# Fitting an antibody to an archaeal DUF4162 protein, step by step

The target is a DUF4162 domain-containing protein from unclassified Theionarchaea, possibly just one domain of it: MEEAIRTENVTFLNDITEEDFDIPQISIVSVENRTVRFKVTGSMDDVIKHLSHFEIKDLVSRGVSVEDIFMHYYGD

The starting binder is an antibody Fv: VH: EVKLQESGPGLVAPSQSLSITCTVSGFSLTDYSINWVRQPPGKGLEWLGMIYPRGIEEYNSALKSRLSISKDNSKSQVFLKMNSLQTDDTARYYCARKKKLDGGFAIDYWGQGTSVTVSS VL: DIELTQSPASLAVSLGQRATISCRASKSDSSSGNDFMFWYQQKPGQPPKLLIYLASNRASGVPDRFWGSGSGTDFTLNIHPVEEEDAATYYCQHLAYGSITFGAGTKLEIK

Backbone model:
């Protein structure tokens, strides 16, 4: 599913705020403590440049497929 | 209550430097960005730059070589410095904060601005 | 860097009529799902006031007679019906990564 939700999960070494990531290239899903979750909606190059200003502990990229969505509703 | 107040020199000689202080209250500079915008008399708005809560700076590319933005979170102050002033730098200088809106942010808290005249 | 062309530079509109103000961007953000265009109203002696965010959303407290439209490179602010209190200068503003740009402004006068 090409429109499947792709969520980036970045954990930083220092505290961060939602406004630190108010840029057009991302849509923020949540900010909790030192972790921002977002979708990339523009140039990944600009996203990477912005992230390079921070001290990053971890970055996790996760796609959600149509099959994962169906398993959520119908699985078990 | 969110407040921003600019304080500057008023009159500056050409080729000298401008220093303006934005003092904020009602919020923490560790949570909010501050933008600098100027407006020459009778003319439009020009964005100068901004500083993010974590201290990342962005500048208007045309003016970047002359600008410096810094802050002191503990004093609730943001500083604008501009070098090599000329008469066309005469303007009202504003600091401004974004407001959280449904689905985004936009600048909507402004200081009253401080008038700076660069006289030859 | 993006440039914004606002038109007209000034207009005079009778009470109760429609005012239409145009803002054209020199390029579109081809990778964005949103239009990062904003509209501000400024009256003499006052700082700007936000009217419209993300091209078409009214800010809190802004009357329904103001609305924004457009996408890509062409955006408009509409005021209908025009009232006496609407005499002001209107600015469009674009947000790109690391860059904020204002249009030159449109002065609205009431005939």
């Amino acid at each position: 599913m090409e429109e499947a939700i792709r969520t980036e999960n970045v954990t930083f070494l220092n505290d961060i705020t939602e406004e630190d990531f108010d840029i057009p290239q991302i849509s923020i899903v949540s900010v909790e403590n030192r972790t921002v979750r977002f979708k990339v909606t523009g140039s990944m190059d600009d996203v990477i440049k912005h992230l390079s200003h921070f001290e990053i502990k971890d970055l996790v990229s996760r796609g959600v497929s149509v099959e994962d969505i169906f398993m959520h509703y119908y699985g078990d | 209550e969110v407040k921003l107040q600019e304080s500057g020199p008023g009159l500056v000689a050409p080729s000298q430097s401008l220093s303006i202080t934005c003092t904020v209250s009602g919020f923490s500079l560790t949570d909010y960005s501050i933008n600098w915008v100027r407006q020459p008399p009778g003319k439009g708005l020009e964005w100068l730059g901004m500083i993010y809560p974590r201290g990342i700076e962005e500048y208007n590319s045309a003016l970047k070589s002359r600008l410096s933005i810094s802050k002191d979170n503990s004093k609730s102050q943001v500083f604008l410095k501009m070098n090599s002033l000329q008469t066309d730098d005469t303007a009202r200088y504003y600091c401004a904060r974004k407001k959280k809106l449904d689905g985004g942010f936009a600048i909507d808290y402004w200081g009253q601005g401080t008038s700076v005249t660069v006289s030859s | 860097d993006i440039e914004l062309t606002q038109s007209p530079a000034s207009l005079a509109v009778s009470l109760g009529q429609r005012a239409t103000i145009s803002c054209r961007a020199s390029k579109s953000d081809s990778s964005s799902g949103n239009d990062f265009m904003f509209w501000y109203q400024q009256k003499p002696g006052q700082p700007p006031k936000l009217l419209i965010y993300l091209a078409s959303n009214r800010a809190s407290g802004v009357p329904d007679r103001f609305w924004g439209s457009g996408s890509g490179t062409d955006f408009t602010l509409n005021i209908h019906p025009v009232e006496e209190e609407d005499a002001a200068t209107y600015y469009c503003q674009h947000l790109a990564y690391g860059s904020i740009t204002f249009g030159a402004g449109t002065k609205l006068e009431i005939k």

The site includes an acidic stretch of the target, with Asp15, Glu18, Glu19, Asp20 and Asp22, which faces the VH loops. Next come the nonpolar Ile23 and Pro24, which meet VL, and a helical face carrying Asp46, His50 and His53, with Phe54 just beyond.

Every structure and binding outcome here comes from computational prediction, not measurement. Binder residues are marked VH or VL, unmarked residues belong to the target, and numbering runs sequentially along each chain. Each step modifies the current lead, the best design so far.

## 1. VH Lys100 and VL Leu95

What is the expected binding outcome of VH Lys100 to Arg with VL Leu95 to Asn? Probably much weaker binding.

In the starting design, VH Lys100 forms a salt bridge with Glu18, and VL Leu95 rests against Pro24. The variant cannot be placed reliably on the target, so its contacts are unknown. Arginine keeps the charge, whereas asparagine puts a polar amide beside a nonpolar ring. That makes the VL substitution a plausible culprit, though the pair cannot be separated.

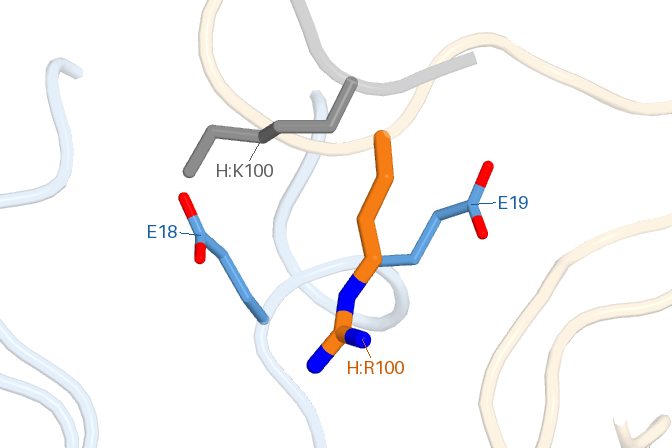
VH Lys100 to Arg, overlaid on the earlier pose near Glu18 and Glu19, with the old side chain gray, the new one orange and target residues blue. These views use one predicted model apiece and draw its polar contacts as dashes; the text goes by what most predictions agree on, which may be fewer bonds.

## 2. VH Arg54 and VL Tyr97

Does VH Arg54 to Trp with VL Tyr97 to His improve predicted binding? No, it is a large regression.

VH Arg54 hydrogen-bonds to the backbone of Asp15 and lies against Asp20 and Phe54. VL Tyr97 fits among Ile23, Asp46 and His50, hydrogen-bonding to the last. No dependable model of the new complex emerges. Removing a positive charge near acids and shrinking a well-seated ring could both contribute.

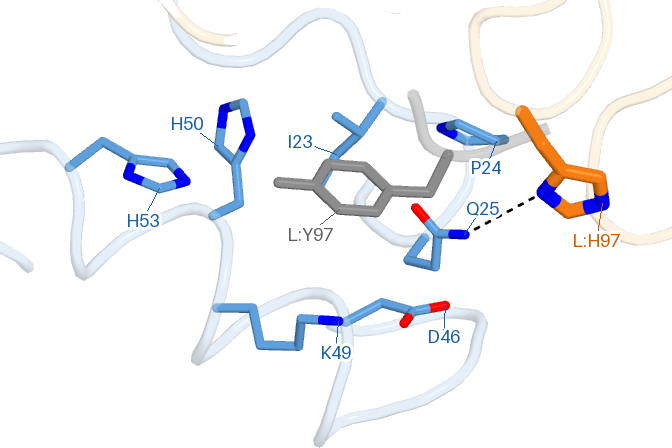
VL Tyr97 to His, with target residues including Ile23, Asp46 and His50.

## 3. VH Lys98 and VH Phe105

If we swap VH Lys98 to Arg and VH Phe105 to Trp, does the binder hold on any differently? Yes, it is predicted to lose some hold.

The salt bridge from VH Lys98 to Asp22 disappears, as the arginine only grazes that residue. VH Trp105 hydrogen-bonds to Asp22, but lies against Ile23 and Pro24 where the phenylalanine covered Glu18 and Glu19. Salt bridges form elsewhere, yet VH Ser33 loses its backbone hydrogen bond to Glu19, and VH Asp31 ends up near that same acid. The larger side chains seem to unsettle the fit.

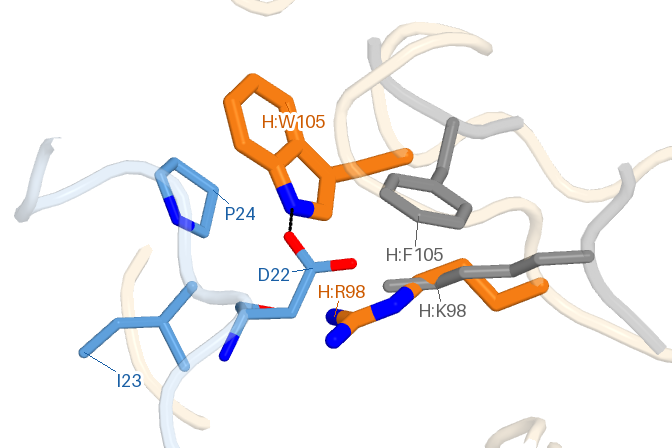
VH Phe105 to Trp and VH Lys98 to Arg near Asp22, Ile23 and Pro24, with the old binder overlaid on the new pose.

## 4. Three aromatic residues and VH Lys98

Would VH Tyr32 to Gly, VH Lys98 to Glu, VH Phe105 to Met and VL Tyr97 to Phe hurt the binder's grip? Yes, they are expected to weaken it severely.

There is no trustworthy pose to inspect. The charge reversal is an obvious suspect, since it replaces the partner of Asp22 with another acid. But two rings and the hydrogen-bonding hydroxyl of VL Tyr97 also go, so the blame may be shared.

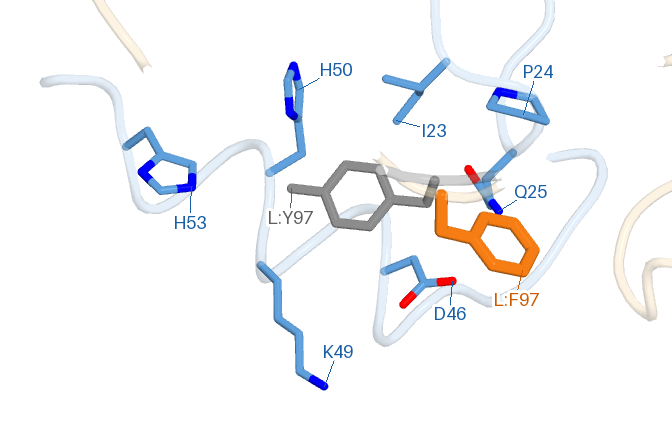
VL Tyr97 to Phe, overlaid on the earlier pose near Ile23, Asp46 and His50.

## 5. Across the three VH loops

What should we expect from VH Thr30 to Lys, VH Asp31 to Ser, VH Glu58 to Arg and VH Asp108 to Ala? Probably improved binding, and this variant becomes the current lead.

VH Glu58 has no lasting contact with the target, whereas the arginine lies against His53 and hydrogen-bonds to it. VH positions 30 and 31 still only brush the surface, and VH position 108 stays clear. The hydrogen bond from VL Tyr97 now goes to the backbone of His50.

The His53 contact is the most visible gain. However, removing three acids and adding two bases may also suit this acidic site more generally.

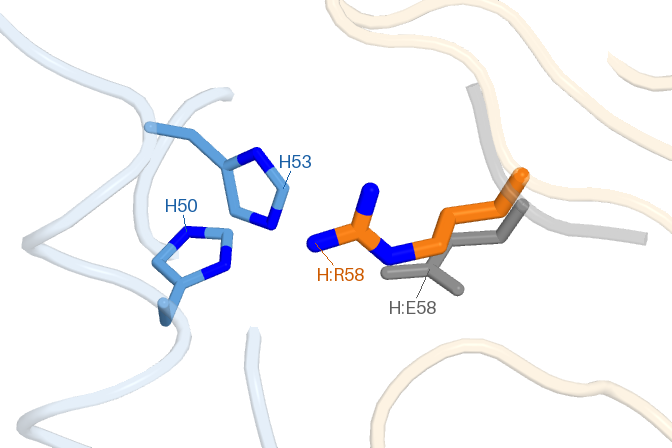
VH Glu58 to Arg beside His50 and His53.

## 6. VH Ile56 and VL Tyr97

Is VH Ile56 to Pro with VL Tyr97 to Trp an improvement? No, predicted binding falls sharply.

The proline keeps the isoleucine's contact with His53 but loses Phe54. The tryptophan retains the tyrosine's neighbors, reaches Lys49 as well, and hydrogen-bonds to His50. These contacts do not explain so large a drop, a reminder that touching more of the target need not mean fitting it better.

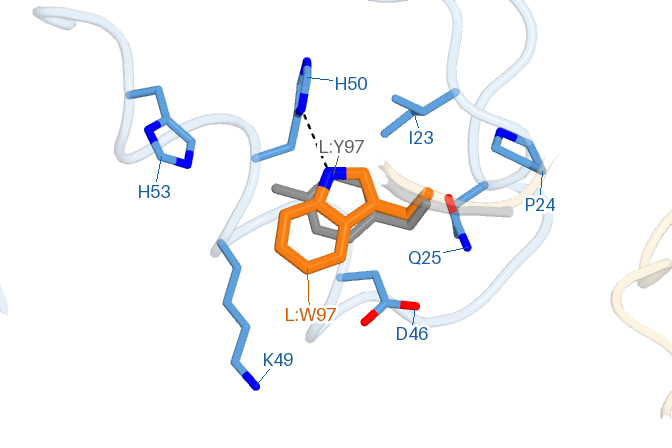
VL Tyr97 to Trp among Ile23, Asp46, Lys49 and His50.

## 7. VH Tyr52 and VH Arg58

Does the hold change with VH Tyr52 to Arg and VH Arg58 to Lys? Yes, the modelled hold is far weaker.

VH Arg52 still sits against Asp20 and His50, and adds hydrogen bonds to the backbones of Glu19 and Asp22. VH Lys58, shorter than arginine and without its flat guanidinium group, hardly reaches His53. Losing that contact, the aromatic ring or both apparently outweighs the new bonds.

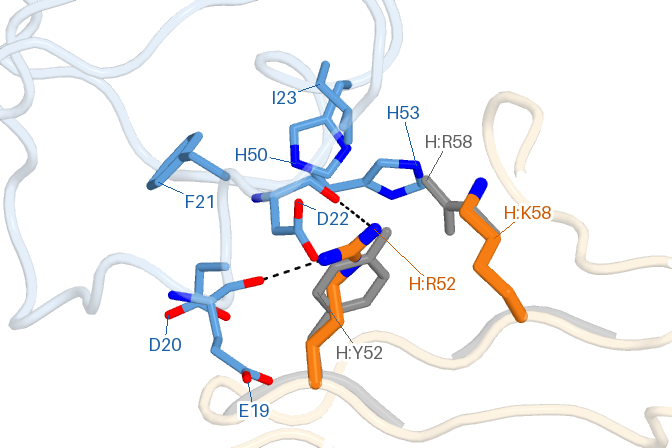
VH Tyr52 to Arg and VH Arg58 to Lys near Glu19, Asp20, Asp22, His50 and His53.

## 8. VH Lys30 and VH Tyr32

Would VH Lys30 to Leu with VH Tyr32 to His hurt the grip? No, it should improve it, and both substitutions join the current lead.

VH Tyr32 only skims Glu19, while the smaller histidine settles against it and makes a hydrogen bond. VH Arg54 also regains its bond to the backbone of Asp15. Since VH position 30 just grazes Thr17 either way, the histidine is the likelier contributor, although it is not tested alone.

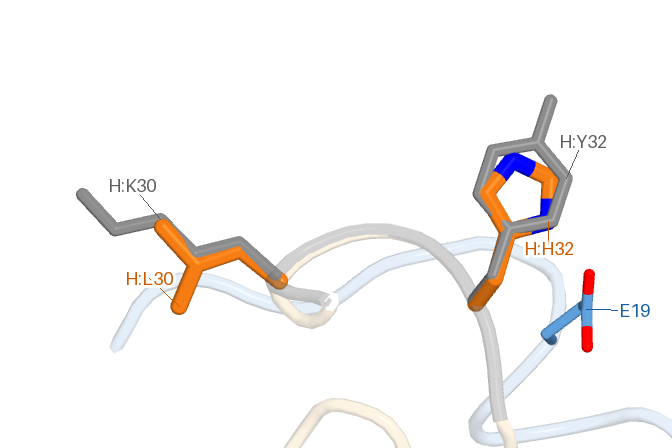
VH Tyr32 to His and VH Lys30 to Leu, shown with Glu19.

## 9. VL Ala96 and VL Tyr97

What is the likely effect of VL Ala96 to Ser with VL Tyr97 to Trp? Binding is predicted to diminish.

VL position 96 remains at the fringe of Pro24. The tryptophan contacts Ile23, Lys49 and His50, but gives up the tyrosine's contact with Asp46. It has now appeared in two setbacks with different partners, which suggests that the bulkier ring suits this spot less well.

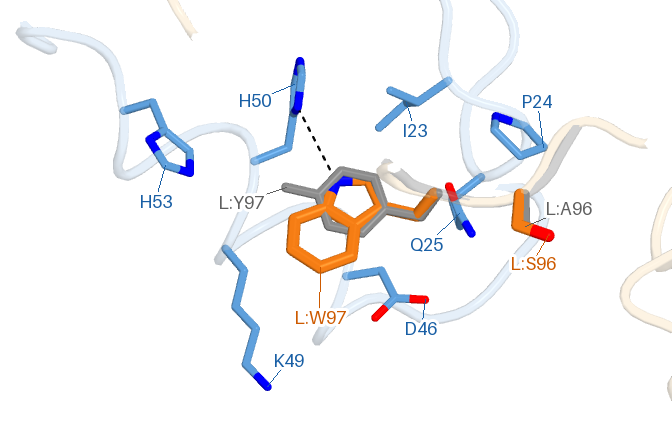
VL Tyr97 to Trp and VL Ala96 to Ser near Ile23, Pro24, Asp46, Lys49 and His50.

## 10. VH Tyr52 and VL Ser32

Does VH Tyr52 to Arg with VL Ser32 to Asp make for better binding? No, the prediction is a regression.

The arginine keeps the tyrosine's neighbors and adds a salt bridge with Asp22 and a bond to the backbone of Glu19. VL Asp32 stays against Thr41 and gains a hydrogen bond between their backbones. Meanwhile, VH Ser33 loses a hydrogen bond to Glu19. Together with step 7, this hints that tyrosine's fit against Asp20 and His50 matters more than extra charge.

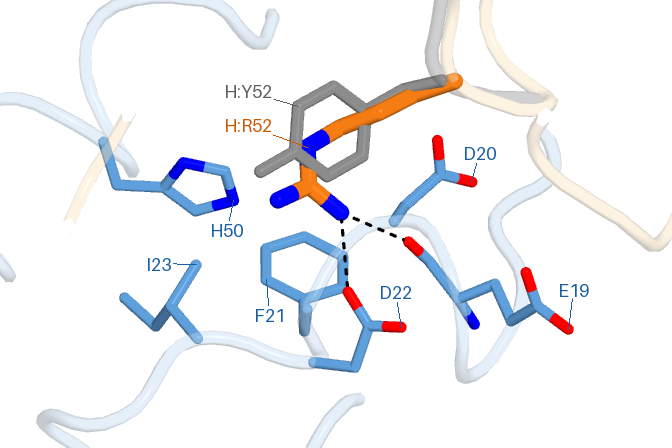
VH Tyr52 to Arg beside Glu19, Asp20, Asp22 and His50.

## 11. VH Pro53 and VL Phe36

If we change VH Pro53 to Lys and VL Phe36 to Gly, does the binder hold on differently? Yes, it loses much of its predicted hold.

VH Pro53 nestles against Glu19 and Asp20, and VL Phe36 against Pro24. The variant has no convincing bound arrangement. Glycine removes the aromatic surface altogether, and replacing the proline may loosen its loop, so either could be responsible.

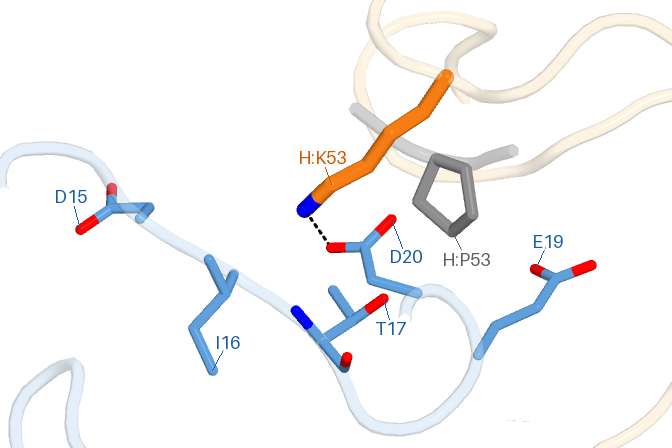
VH Pro53 to Lys near Thr17, Glu19 and Asp20.

## 12. VH Phe105 and the first VL loop

Would VH Phe105 to Ser, VL Asp29 to Asn, VL Ser31 to Ala and VL Phe36 to Pro harm the grip? Yes, computed binding is much weaker.

VH Ser105 hydrogen-bonds to Asp22 but does not cover Glu18 and Glu19 as the ring did, and VL Pro36 no longer meets Pro24. VL Ala31 trades a hydrogen bond to the Pro24 backbone for contact with Thr41, while VL Asn29 merely brushes Gln25. VH His32 also lets go of Glu19. The loss of two aromatic surfaces plausibly accounts for much of the damage.

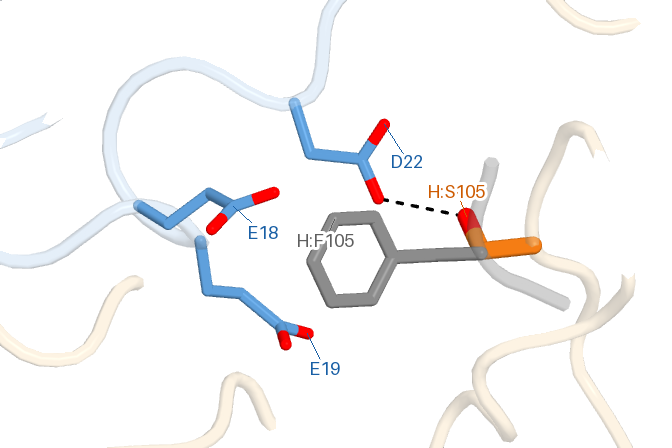
VH Phe105 to Ser with Glu18, Glu19 and Asp22.

## 13. Contact residues in VH and VL

What is the expected outcome of VH Ile56 to Met, VH Lys98 to Trp, VH Phe105 to Arg and VL Leu95 to Ile? Probably a steep loss of binding.

The new complex is too uncertain to read. All four original residues touch the target, and tryptophan cannot reproduce the salt bridge from VH Lys98 to Asp22. As in steps 3 and 4, changing that lysine together with VH Phe105 goes badly.

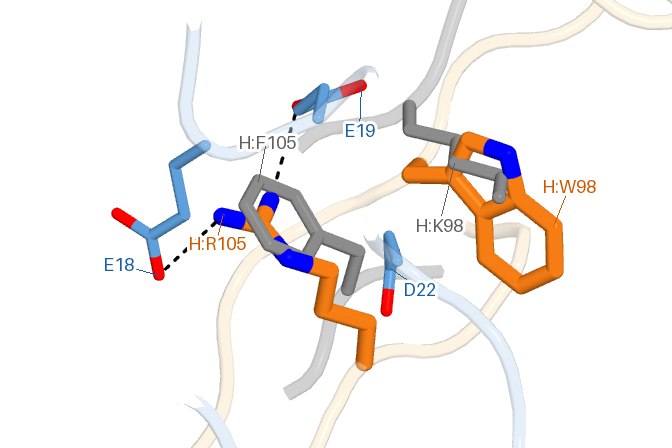
VH Phe105 to Arg and VH Lys98 to Trp with Glu18, Glu19 and Asp22.

## 14. VL Ser30 and VL Ser32

Does VL Ser30 to Thr with VL Ser32 to His represent an improvement? No; predicted binding is about the same, and the current lead stays.

The histidine keeps the serine's contact with Thr41 and adds a hydrogen bond to its backbone. The threonine loses a faint contact with Thr41 and Gly42. This edge of the interface may be tolerant, or the two effects may cancel.

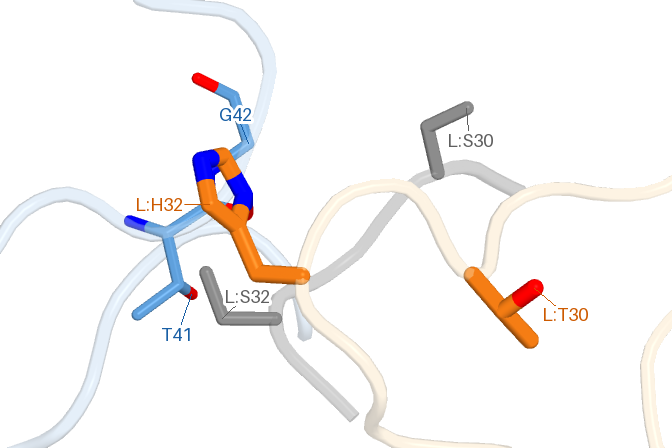
VL Ser32 to His and VL Ser30 to Thr beside Thr41 and Gly42.

## 15. VH Ile56 and VL Asp29

With VH Ile56 to Tyr and VL Asp29 to Val swapped in, is the hold any different? Yes, it is expected to slacken.

The tyrosine hydrogen-bonds to His53 but lacks the isoleucine's contact with Phe54. Nearby, VH Arg54 gains a bond to Asn14 and stops leaning on Asp20. VL position 29 stays off the target. The large ring may disturb the VH loop, though the contacts do not settle the cause.

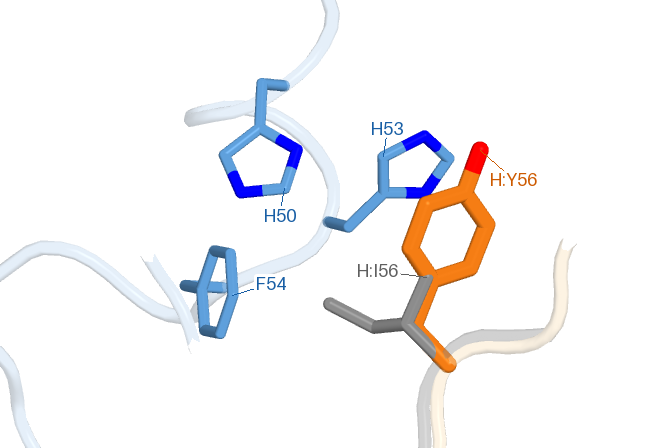
VH Ile56 to Tyr near His50, His53 and Phe54.

## 16. VH Ile56 and VH Gly104

Would VH Ile56 to Pro with VH Gly104 to His hurt the binder's grip? No, it is predicted to improve it, and the pair enters the current lead.

The proline again touches His53 without Phe54, and VH position 104 makes no lasting contact before or after. The neighbors adjust: VH Ser33 closes onto Glu19, VH Pro53 onto Thr17, and VH Arg54 onto Asp15. In exchange, VH Arg54 loses its Asp15 hydrogen bond and its Asn14 contact, and VH His32 sits less snugly on Glu19.

Adding proline and removing glycine both restrict a backbone, so loop shape may explain the gain. The result also points toward VL Trp97 as the trouble in step 6.

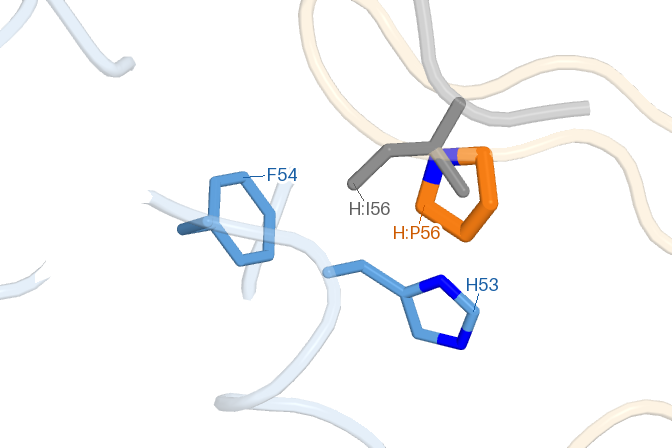
VH Ile56 to Pro beside His53 and Phe54.

## 17. VH Gly55 and VH Arg58

What binding outcome is expected from VH Gly55 to Ser with VH Arg58 to Glu? Probably diminished binding, so neither is kept.

The backbone hydrogen bond from VH Gly55 to Asp20 vanishes, perhaps because serine favors a different turn. The glutamate scarcely reaches His53, giving up the arginine's hydrogen bond and returning negative charge to an acidic site. VH Ser33 also loses a hydrogen bond to Glu19.

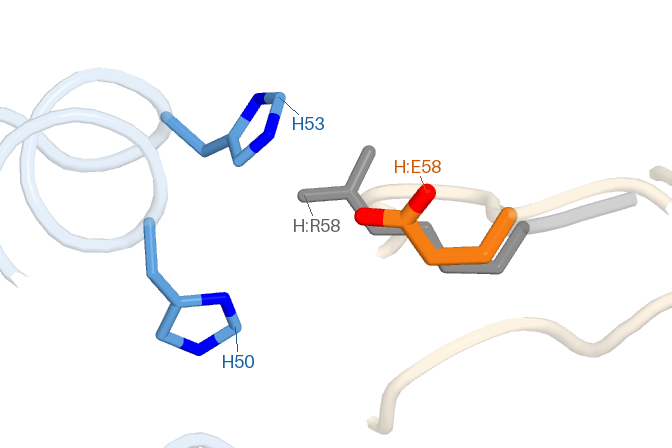
VH Arg58 to Glu near His50 and His53.

## The resulting design

The best design overall is the one from step 16: VH: EVKLQESGPGLVAPSQSLSITCTVSGFSLLSHSINWVRQPPGKGLEWLGMIYPRGPERYNSALKSRLSISKDNSKSQVFLKMNSLQTDDTARYYCARKKKLDGHFAIAYWGQGTSVTVSS VL: DIELTQSPASLAVSLGQRATISCRASKSDSSSGNDFMFWYQQKPGQPPKLLIYLASNRASGVPDRFWGSGSGTDFTLNIHPVEEEDAATYYCQHLAYGSITFGAGTKLEIK

It carries Leu30, Ser31, His32, Pro56, Arg58, His104 and Ala108, all in VH, with VL unchanged. Its predicted binding is far better than that of the starting design, and its interface is modelled with confidence.

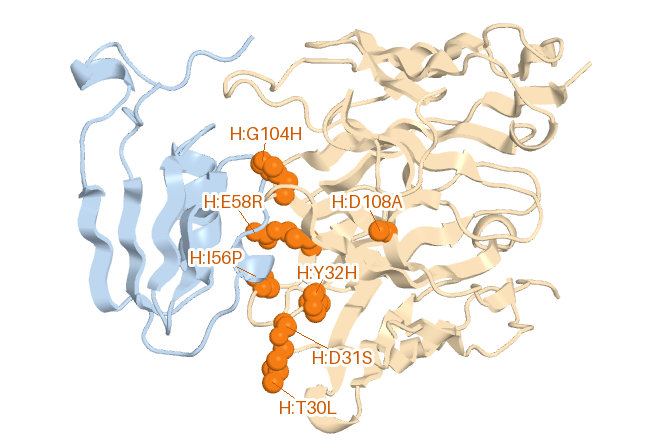
The whole final complex, with the target pale blue, the binder pale orange and side chains that differ from the start as orange spheres.

## What this target wants

Along the acidic stretch, the predictions favor well-placed positive charges and compact hydrogen-bonding groups. VH Lys98 pairs with Asp22 and VH Lys100 with Glu18, while VH His32 and VH Ser33 bond to Glu19. The backbone of VH Arg54 and VH Gly55, flanked by prolines, holds Asp20. On the helix, the long side chain of VH Arg58 engages His53, which lysine and glutamate hardly reach.

They also favor keeping the original rings: VH Tyr52 against Asp20 and His50, VH Phe105 across Glu18, Glu19 and Asp22, and VL Tyr97 among Ile23, Asp46 and His50. Pro24 appears to want nonpolar partners, supplied by VL Phe36 and VL Leu95.

Because substitutions always come in groups here, advice on any single position is an inference. Still, the predictions argue against acids at VH positions 58 and 98, arginine at VH position 52, tryptophan at VL position 97, and stripping away aromatic contacts. An extra hydrogen bond or salt bridge seldom improves predicted binding when it comes at the cost of an existing fit.